The target is the cysteine-rich VLP domain-containing protein from Lachnospiraceae.

Target sequence: MPRTEKQGGRICRRCLLYEMAESAEYQNVYAYIEGLDDEIRAPKALYEKRLSCCKSCGMLLSGMCRACGCFVELRAAIAANRCPYEKWQR

Starting antibody Fv, VH then VL, each chain numbered sequentially as shown: VH: QVQLVQSGAEVKKPGASVKLSCKASGYSFTFYIMHWVRQAPGQSLEWLGWISPFAGVTQYSQKFQDRVTITRDTSARTSYMELSSLRSGDTAVYFCARLYSFTDGSPLDYWGKGTLVTVSS VL: DIQMTQSPDSLAVSLGERATINCKSSQSLNPYGSGYNSLAWYQQKPGQPPKVLIYWASKRASGVPDRFSASGSGTDFTLTISSLQAADVAVYYCHQSLLHPWTFGQGTKVEIK

Backbone model:
Amino acid sequence: MPRTEKQGGRICRRCLLYEMAESAEYQNVYAYIEGLDDEIRAPKALYEKRLSCCKSCGMLLSGMCRACGCFVELRAAIAANRCPYEKWQR
Amino acid sequence: QVQLVQSGAEVKKPGASVKLSCKASGYSFTFYIMHWVRQAPGQSLEWLGWISPFAGVTQYSQKFQDRVTITRDTSARTSYMELSSLRSGDTAVYFCARLYSFTDGSPLDYWGKGTLVTVSS
Amino acid sequence: DIQMTQSPDSLAVSLGERATINCKSSQSLNPYGSGYNSLAWYQQKPGQPPKVLIYWASKRASGVPDRFSASGSGTDFTLTISSLQAADVAVYYCHQSLLHPWTFGQGTKVEIK
Repeated sequence: MPRTEKQGGRICRRCLLYEMAESAEYQNVYAYIEGLDDEIRAPKALYEKRLSCCKSCGMLLSGMCRACGCFVELRAAIAANRCPYEKWQR
Repeated sequence: QVQLVQSGAEVKKPGASVKLSCKASGYSFTFYIMHWVRQAPGQSLEWLGWISPFAGVTQYSQKFQDRVTITRDTSARTSYMELSSLRSGDTAVYFCARLYSFTDGSPLDYWGKGTLVTVSS
Repeated sequence: DIQMTQSPDSLAVSLGERATINCKSSQSLNPYGSGYNSLAWYQQKPGQPPKVLIYWASKRASGVPDRFSASGSGTDFTLTISSLQAADVAVYYCHQSLLHPWTFGQGTKVEIK
């Protein structure tokens, strides 16, 4: 019985979006990532390394980076992007 | 299709505040970052800040950080920009604009028509 | 802050002729040599909001006619209108989105000679 709001539940501030399934934003983010051209998309190993950095970063707020205002999964999935706090170099 | 509908023109006295609105339609409001940019008469564009509507995260230009507040109401799909302690130099057209994508260097692809704010004594 | 300087401030060009606008940034808009230049070009007609023409220094936005092209990297950028039309009379702005605050050039007014 998953619920996306307050029926005794709280939003996980330190979670990535895939850890908070059922949100409309999860669906939007992953549809966008799936639609990326291969030349734009970060390789899987790079993507996972970037997410690991974001998962432990103090800027993470419910799947979003407070520094750039973007969903971290989305930014990490784009090869050309850079972390504004240099938590990941590439 | 994508639309950004801005509130009507305002006339204010120095020292007052103004709160402008920008209602979005035709896309997922919480998904895209929205920027606020102004243009004084005959001048170039000046960036004020942005809001990420999902969690209400903001960044402001340091020039304005003490006077500008950008907020949103997700159920109304509306962003607000409030500028306080107005002075004659704040007379400008104020635009909201949507960030196109999440790749670095992405442009502002849809703009509201702008709201004229006139500050006069 | 990254300063954006355009030249010329105004430009008069005969219909069907080439118009060229230059933009210089005070620091590189692609400082790592890979990825995109964080430079866009906007067109603004009187009483209208800006409209994006070019982003990533050279990528034409959707629906923009192919007479608009742009090039450059690092600190030096150029917008070209290959055959000026009456509808192209406007002010053109370059814009950097690399560092906050985001900044615009002072604008170049393009008119028909």

Nothing here was measured in a lab: the structures are computed models, and each effect on binding was called from how a structure prediction model scored the interface.

## VH T103->N with VL G35->F

In the parent, VH T103 in CDR-H3 packed against target I78, while VL G35 in CDR-L1 only grazed A80. This mutant carried asparagine and phenylalanine there. Swapping in the pair was predicted to leave a weaker binder of the target, so the parent stayed. N103 still sat on I78 and F35 still only brushed A80, so the contacts explain little. A polar amide may simply suit isoleucine less well than threonine does.

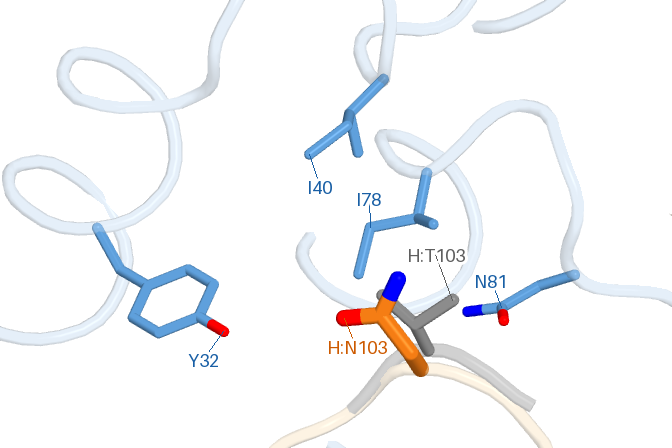
Close-up of VH T103->N, with the old side chain in gray, the new one in orange and target residues Y32, I40, I78 and N81 in blue. Throughout, dashed lines are the polar contacts of just the one model drawn; the text goes by what most predictions agree on, which may be fewer bonds.

## VH F31->W with VH S52->W

F31 in CDR-H1 lay against target N28, V29, Y32, F71 and L74. S52 in CDR-H2 packed on G69, and its side chain hydrogen-bonded to the G69 backbone. Both became tryptophan. The modelled complex bound less tightly than the parent's, and the parent was kept. The whole pose shifted: W31 held only Y32, while W52 moved onto V29, F71 and L74. The hydrogen bonds from VH S28 to N28 and from VH T30 to E25 disappeared, as did the packing of VH I33 on G69. Two bulky indoles were probably too large for the original arrangement, though the pair doesn't show which mattered more.

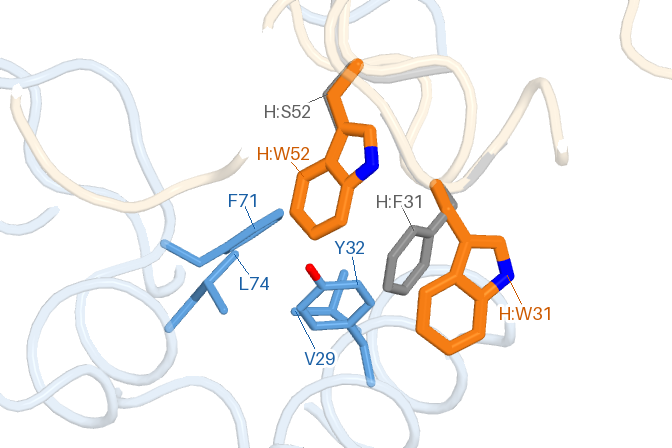
VH F31->W and S52->W, with the old binder laid onto the new pose and target residues V29, Y32, F71 and L74 drawn.

## VH F54->Y with VH T103->I

F54 in CDR-H2 packed on target E25 and F71, and T103 again met I78. The mutant had tyrosine at 54 and isoleucine at 103. Its predicted affinity rose above the parent's, and it became the new parent. Y54 kept both of the old contacts, added M64, and hydrogen-bonded through its side chain to the backbone of S62. I103 reached I40 as well as I78, and VH S52 gained M64. Tyrosine probably helped by keeping an aromatic ring while adding a polar hydroxyl, but the gain belongs to the pair.

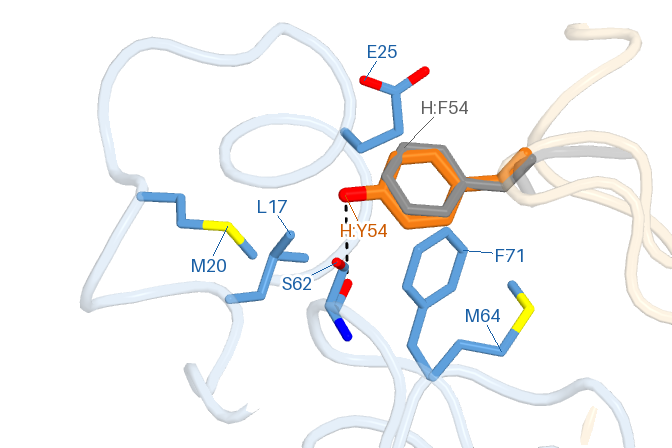
Close-up of VH F54->Y with target residues L17, M20, E25, S62, M64 and F71.

## VH F31->W with VH Y54->K

Here F31, packed on target N28, V29, Y32, F71 and L74, became tryptophan again, this time alongside lysine in place of Y54. That tyrosine packed on E25, M64 and F71 and hydrogen-bonded to the S62 backbone. Following these mutations, the modelled complex showed badly impaired binding, and the parent stood. K54 formed a salt bridge with E25 and kept the packing, but lost the bond to S62. W31 let go of Y32 and F71. The new charge pair evidently didn't make up for the losses, perhaps because lysine has no aromatic ring.

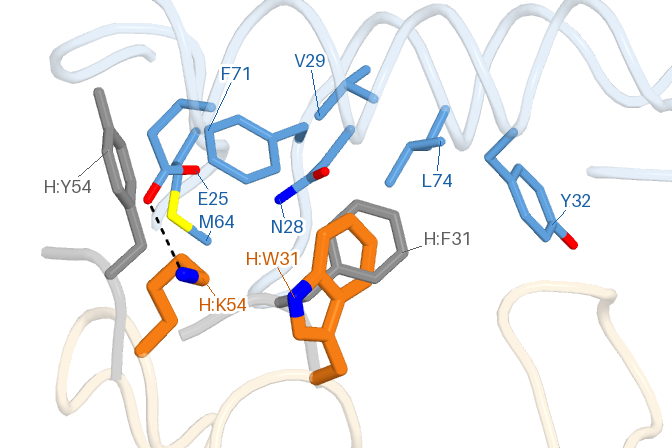
Close-up of VH Y54->K and F31->W with target residues E25, N28, V29, Y32, M64, F71 and L74.

## VH Y54->K with VL Y36->M

Lysine at 54 came up again, now with F31 intact and with methionine replacing VL Y36, a CDR-L1 residue that packed on target A80. In this mutant, predicted recognition of the target was far poorer, and the parent was retained. K54 again paired with E25 but lost F71 and the S62 hydrogen bond, and VH F31 also lost F71. M36 still covered A80. Lysine at 54 is common to both of these large losses, which makes it the likelier culprit, although it was never tried alone.

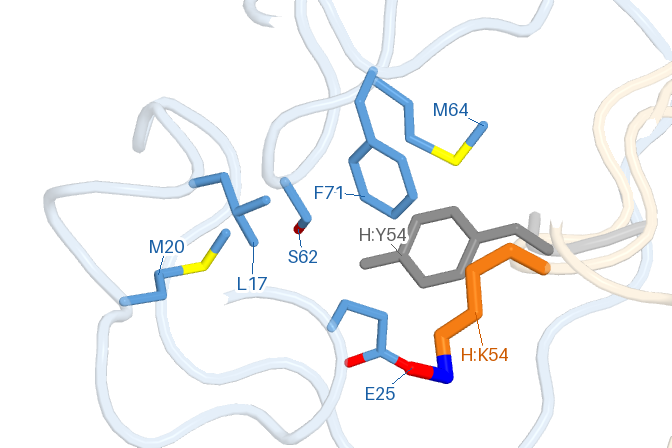
Close-up of VH Y54->K with target residues L17, M20, E25, S62, M64 and F71.

## VH S28->T with VH A55->L

In the current parent, S28 in CDR-H1 only skimmed target N28, and A55 in CDR-H2 made slight contact with L61 and M64. The mutant had threonine and leucine at these positions. It was predicted to be a stronger binder of the target and became the new parent. L55 now packed firmly on L61 and M64, whereas T28 made no steady contact. A few contacts elsewhere dropped out, including that of VH V57 with M64. The likely reason is that leucine offers more nonpolar surface to two nonpolar neighbors.

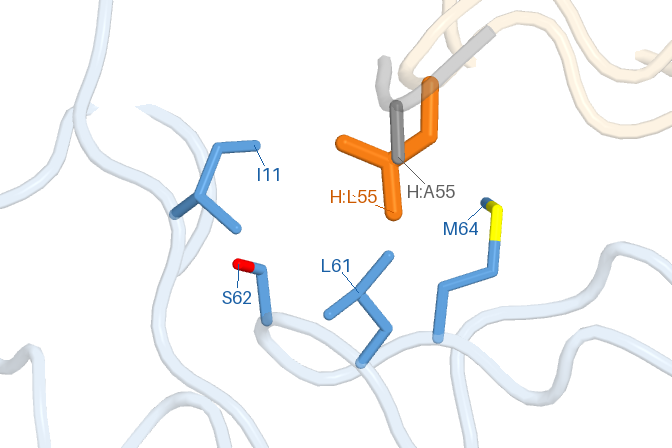
Close-up of VH A55->L with target residues I11, L61, S62 and M64.

## VH F31->I, VH Y54->H and VL Y32->H

Three aromatic residues changed together. F31 packed on target N28, V29 and F71. Y54 packed on E25, M64 and F71 and bonded to the S62 backbone. VL Y32, in CDR-L1, packed on R82. The complex with this mutant was predicted to bind less tightly than the parent's, which was carried forward. I31 lost V29. H54 kept its packing and gained a hydrogen bond to E25, but gave up the one to S62. H32 still packed on R82. Isoleucine's lack of an aromatic ring may have hurt at 31, but the three effects can't be separated.

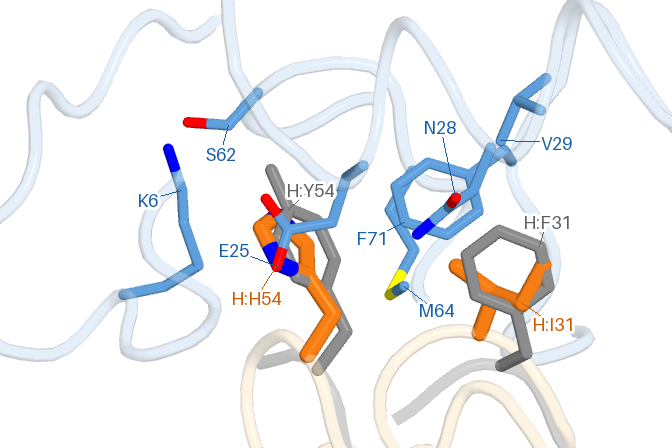
Close-up of VH Y54->H and F31->I with target residues K6, E25, N28, V29, S62, M64 and F71.

## VH T30->R with VH D104->S

T30 in CDR-H1 made only slight contact with target F71. D104 in CDR-H3 did much more: a salt bridge with R75, a side-chain hydrogen bond to the R82 backbone, a hydrogen bond from its own backbone to N81, and packing on N81. With arginine at 30 and serine at 104, the predicted affinity sank far below the parent's, so the parent remained. The model no longer placed either residue reliably, so no new contacts can be read. Serine carries no charge to pair with R75, which is a plausible cause, though R30 may have contributed.

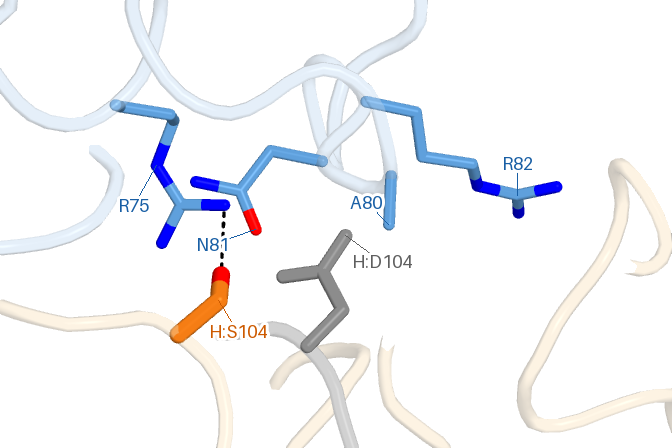
Close-up of VH D104->S with target residues R75, A80, N81 and R82.

## VH F31->Q with VH F102->T

F31 packed on target N28, V29 and F71. F102 in CDR-H3 packed on Y32 and L74, with its backbone hydrogen-bonded to N81. Glutamine and threonine took their places. Following this double change, the modelled complex showed severely impaired binding, and the parent stayed. The binding pose was too uncertain to give contacts for either new residue. Both mutations removed a large aromatic side chain from a largely nonpolar surface, which probably accounts for the loss.

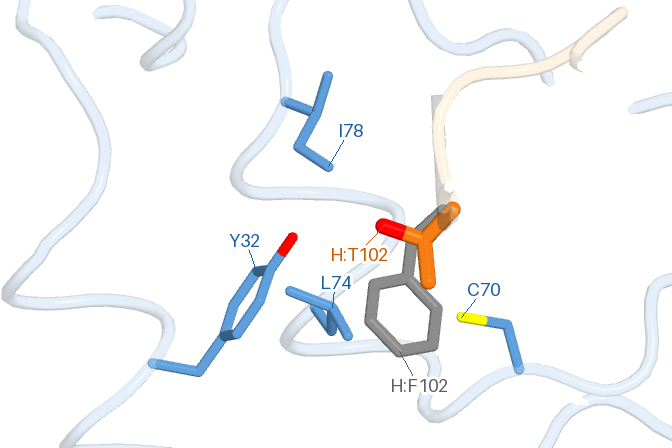
Close-up of VH F102->T with target residues Y32, C70, L74 and I78.

## VH I33->F, VH L99->G and VH S101->N

I33 in CDR-H1 lightly touched target C68, G69 and C70, while L99 and S101 in CDR-H3 had no steady contact with the target. They became phenylalanine, glycine and asparagine. Predicted recognition of the target was better, and this mutant became the new parent. F33 packed on G69 and C70, and the backbone of N101 hydrogen-bonded to R75. G99 still touched nothing. VH F102 also gained C70, though VH F31 lost F71. The larger aromatic ring at 33 probably helped, but the three mutations share the credit.

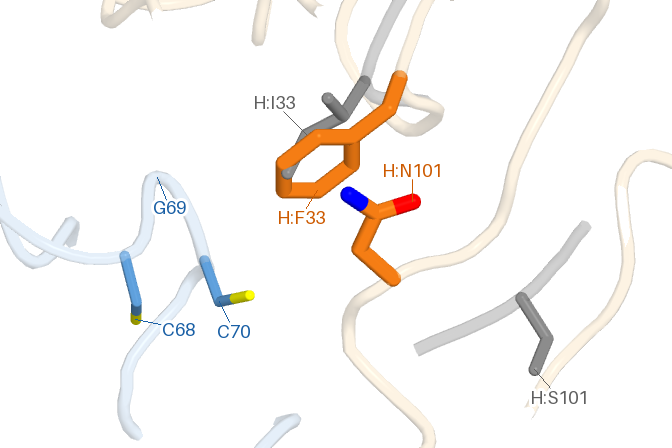
Close-up of VH I33->F and S101->N with target residues C68, G69 and C70.

## VH F31->H, VH F33->L and VH S52->D

In this parent, F31 packed on target N28, V29, Y32 and L74, and F33 on G69 and C70. S52 packed on G69 and bonded through its side chain to the G69 backbone. Histidine, leucine and aspartate replaced them. The result was predicted to be a much weaker binder of the target, and the parent was kept. No trustworthy placement emerged for the new side chains. Losing two phenylalanines at once probably cost nonpolar contact, but the fault can't be assigned to one position.

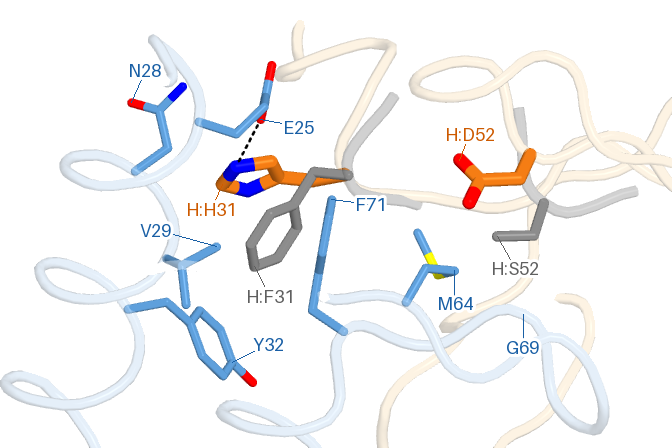
Close-up of VH F31->H and S52->D with target residues E25, N28, V29, Y32, M64, G69 and F71.

## VH D104->Y with VL Y36->K

D104 still held target R75 by a salt bridge, bonded to the R82 backbone, and both packed on and hydrogen-bonded to N81. VL Y36 packed on A80. With tyrosine and lysine there, the complex was predicted to bind far less tightly than the parent's, and the parent went forward. The interface could not be modelled with confidence. Tyrosine, like serine at this position, can't supply the negative charge that faced R75, though K36 may share the blame.

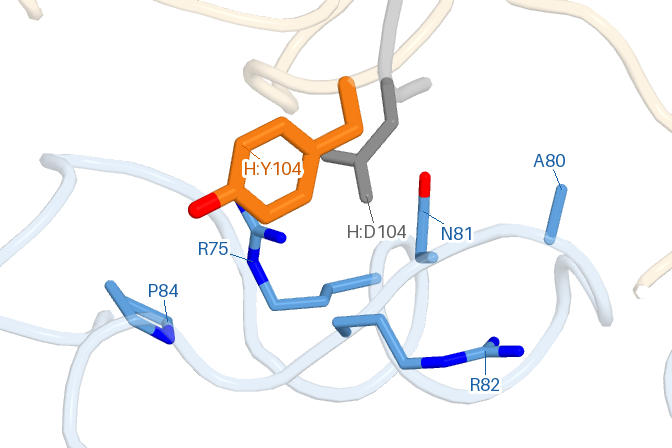
Close-up of VH D104->Y with target residues R75, A80, N81, R82 and P84.

## VH S52->Y with VL Y32->P

S52 kept its packing and hydrogen bond at target G69, and VL Y32 packed on R82. The mutant carried tyrosine and proline instead. Its predicted affinity fell far below the parent's, leaving the parent in place. Again the model gave no dependable contacts. Tyrosine is far bulkier than serine, so crowding near G69 is a reasonable guess, but the loss of the VL ring is not excluded.

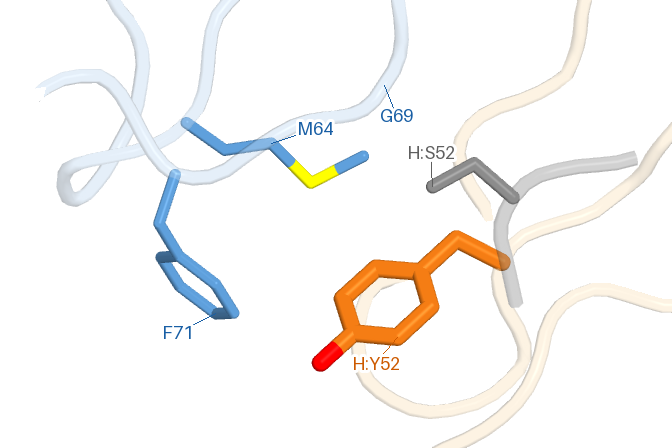
Close-up of VH S52->Y with target residues M64, G69 and F71.

## VH F33->Y with VH F102->D

F33 packed on target G69 and C70. F102 packed on Y32, C70 and L74, with its backbone bonded to N81. Tyrosine and aspartate went in. Following the swap, the modelled complex showed drastically impaired binding, and the parent held. Y33 gained a side-chain hydrogen bond to the C68 backbone but lost C70. D102 kept L74 and the backbone bond to N81, but lost Y32 and C70. A charged aspartate is probably a poor partner for this mostly nonpolar patch.

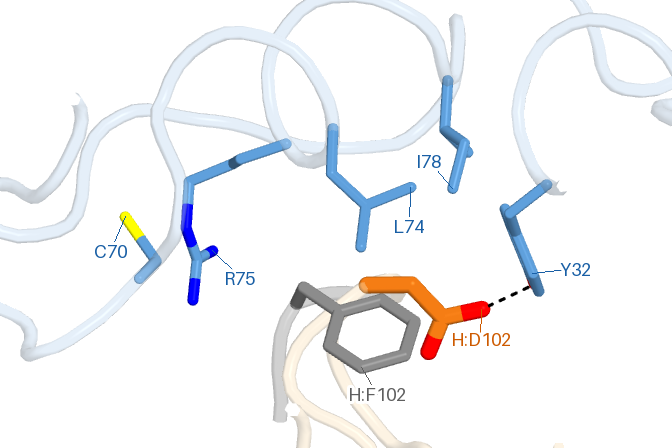
Close-up of VH F102->D with target residues Y32, C70, L74, R75 and I78.

## VH F102->S with VH I103->K

F102 made the same contacts as before, and I103 packed on target I78. They became serine and lysine. In this mutant, predicted recognition of the target was far poorer, and the parent was unchanged. Neither new residue could be placed with confidence. Serine is small and polar and lysine is charged, so both probably suit these nonpolar neighbors badly.

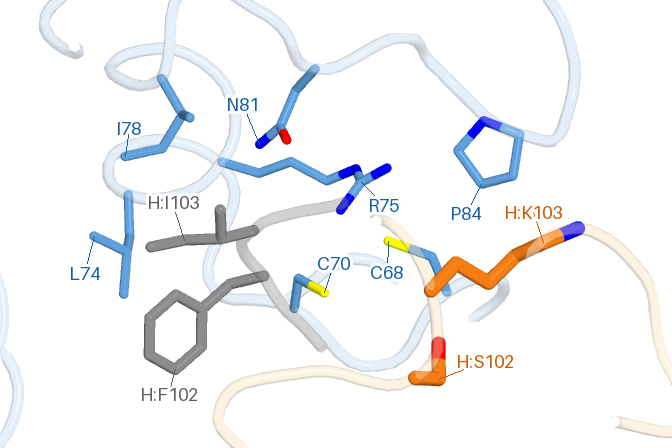
VH F102->S and I103->K laid onto the earlier design's pose, with target residues C68, C70, L74, R75, I78, N81 and P84 drawn.

## The best design

The overall best was the mutant that brought in F33, G99 and N101, on top of Y54, I103, T28 and L55. It was predicted to bind far better than the starting Fv.

Final design, VH then VL: VH: QVQLVQSGAEVKKPGASVKLSCKASGYTFTFYFMHWVRQAPGQSLEWLGWISPYLGVTQYSQKFQDRVTITRDTSARTSYMELSSLRSGDTAVYFCARGYNFIDGSPLDYWGKGTLVTVSS VL: DIQMTQSPDSLAVSLGERATINCKSSQSLNPYGSGYNSLAWYQQKPGQPPKVLIYWASKRASGVPDRFSASGSGTDFTLTISSLQAADVAVYYCHQSLLHPWTFGQGTKVEIK

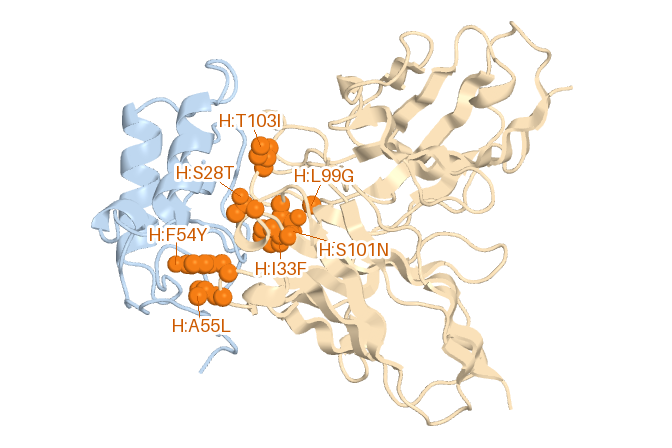
The whole final complex, target pale blue and binder pale orange, with the side chains that differ from the start as orange spheres.

## What this target wants from a binder

The predictions favor a VH-led interface. In CDR-H3, position 104 wants an acid: D104 faces target R75, and both neutral replacements came with large losses. Position 102 wants phenylalanine against Y32, C70 and L74, since threonine, aspartate and serine all appeared in much weaker mutants. Position 103 favors a nonpolar side chain such as isoleucine against I78.

In CDR-H1, phenylalanine is the safest choice at 31. Tryptophan, isoleucine, glutamine and histidine all came with losses, though always alongside other changes. Phenylalanine also looks best at 33, with the same caveat.

In CDR-H2, 52 should stay a small serine beside G69. Position 54 favors tyrosine, which joins aromatic packing to a hydrogen bond with the S62 backbone; a lysine salt bridge to E25 was no substitute. Position 55 favors leucine against L61 and M64.

The VL evidence is weaker. Y32 and Y36 are best left alone, because every replacement came in a losing combination, but none was tested by itself. Above all, the predictions advise against putting polar or charged side chains on the nonpolar patch, oversized ones beside G69, or neutral ones opposite R75.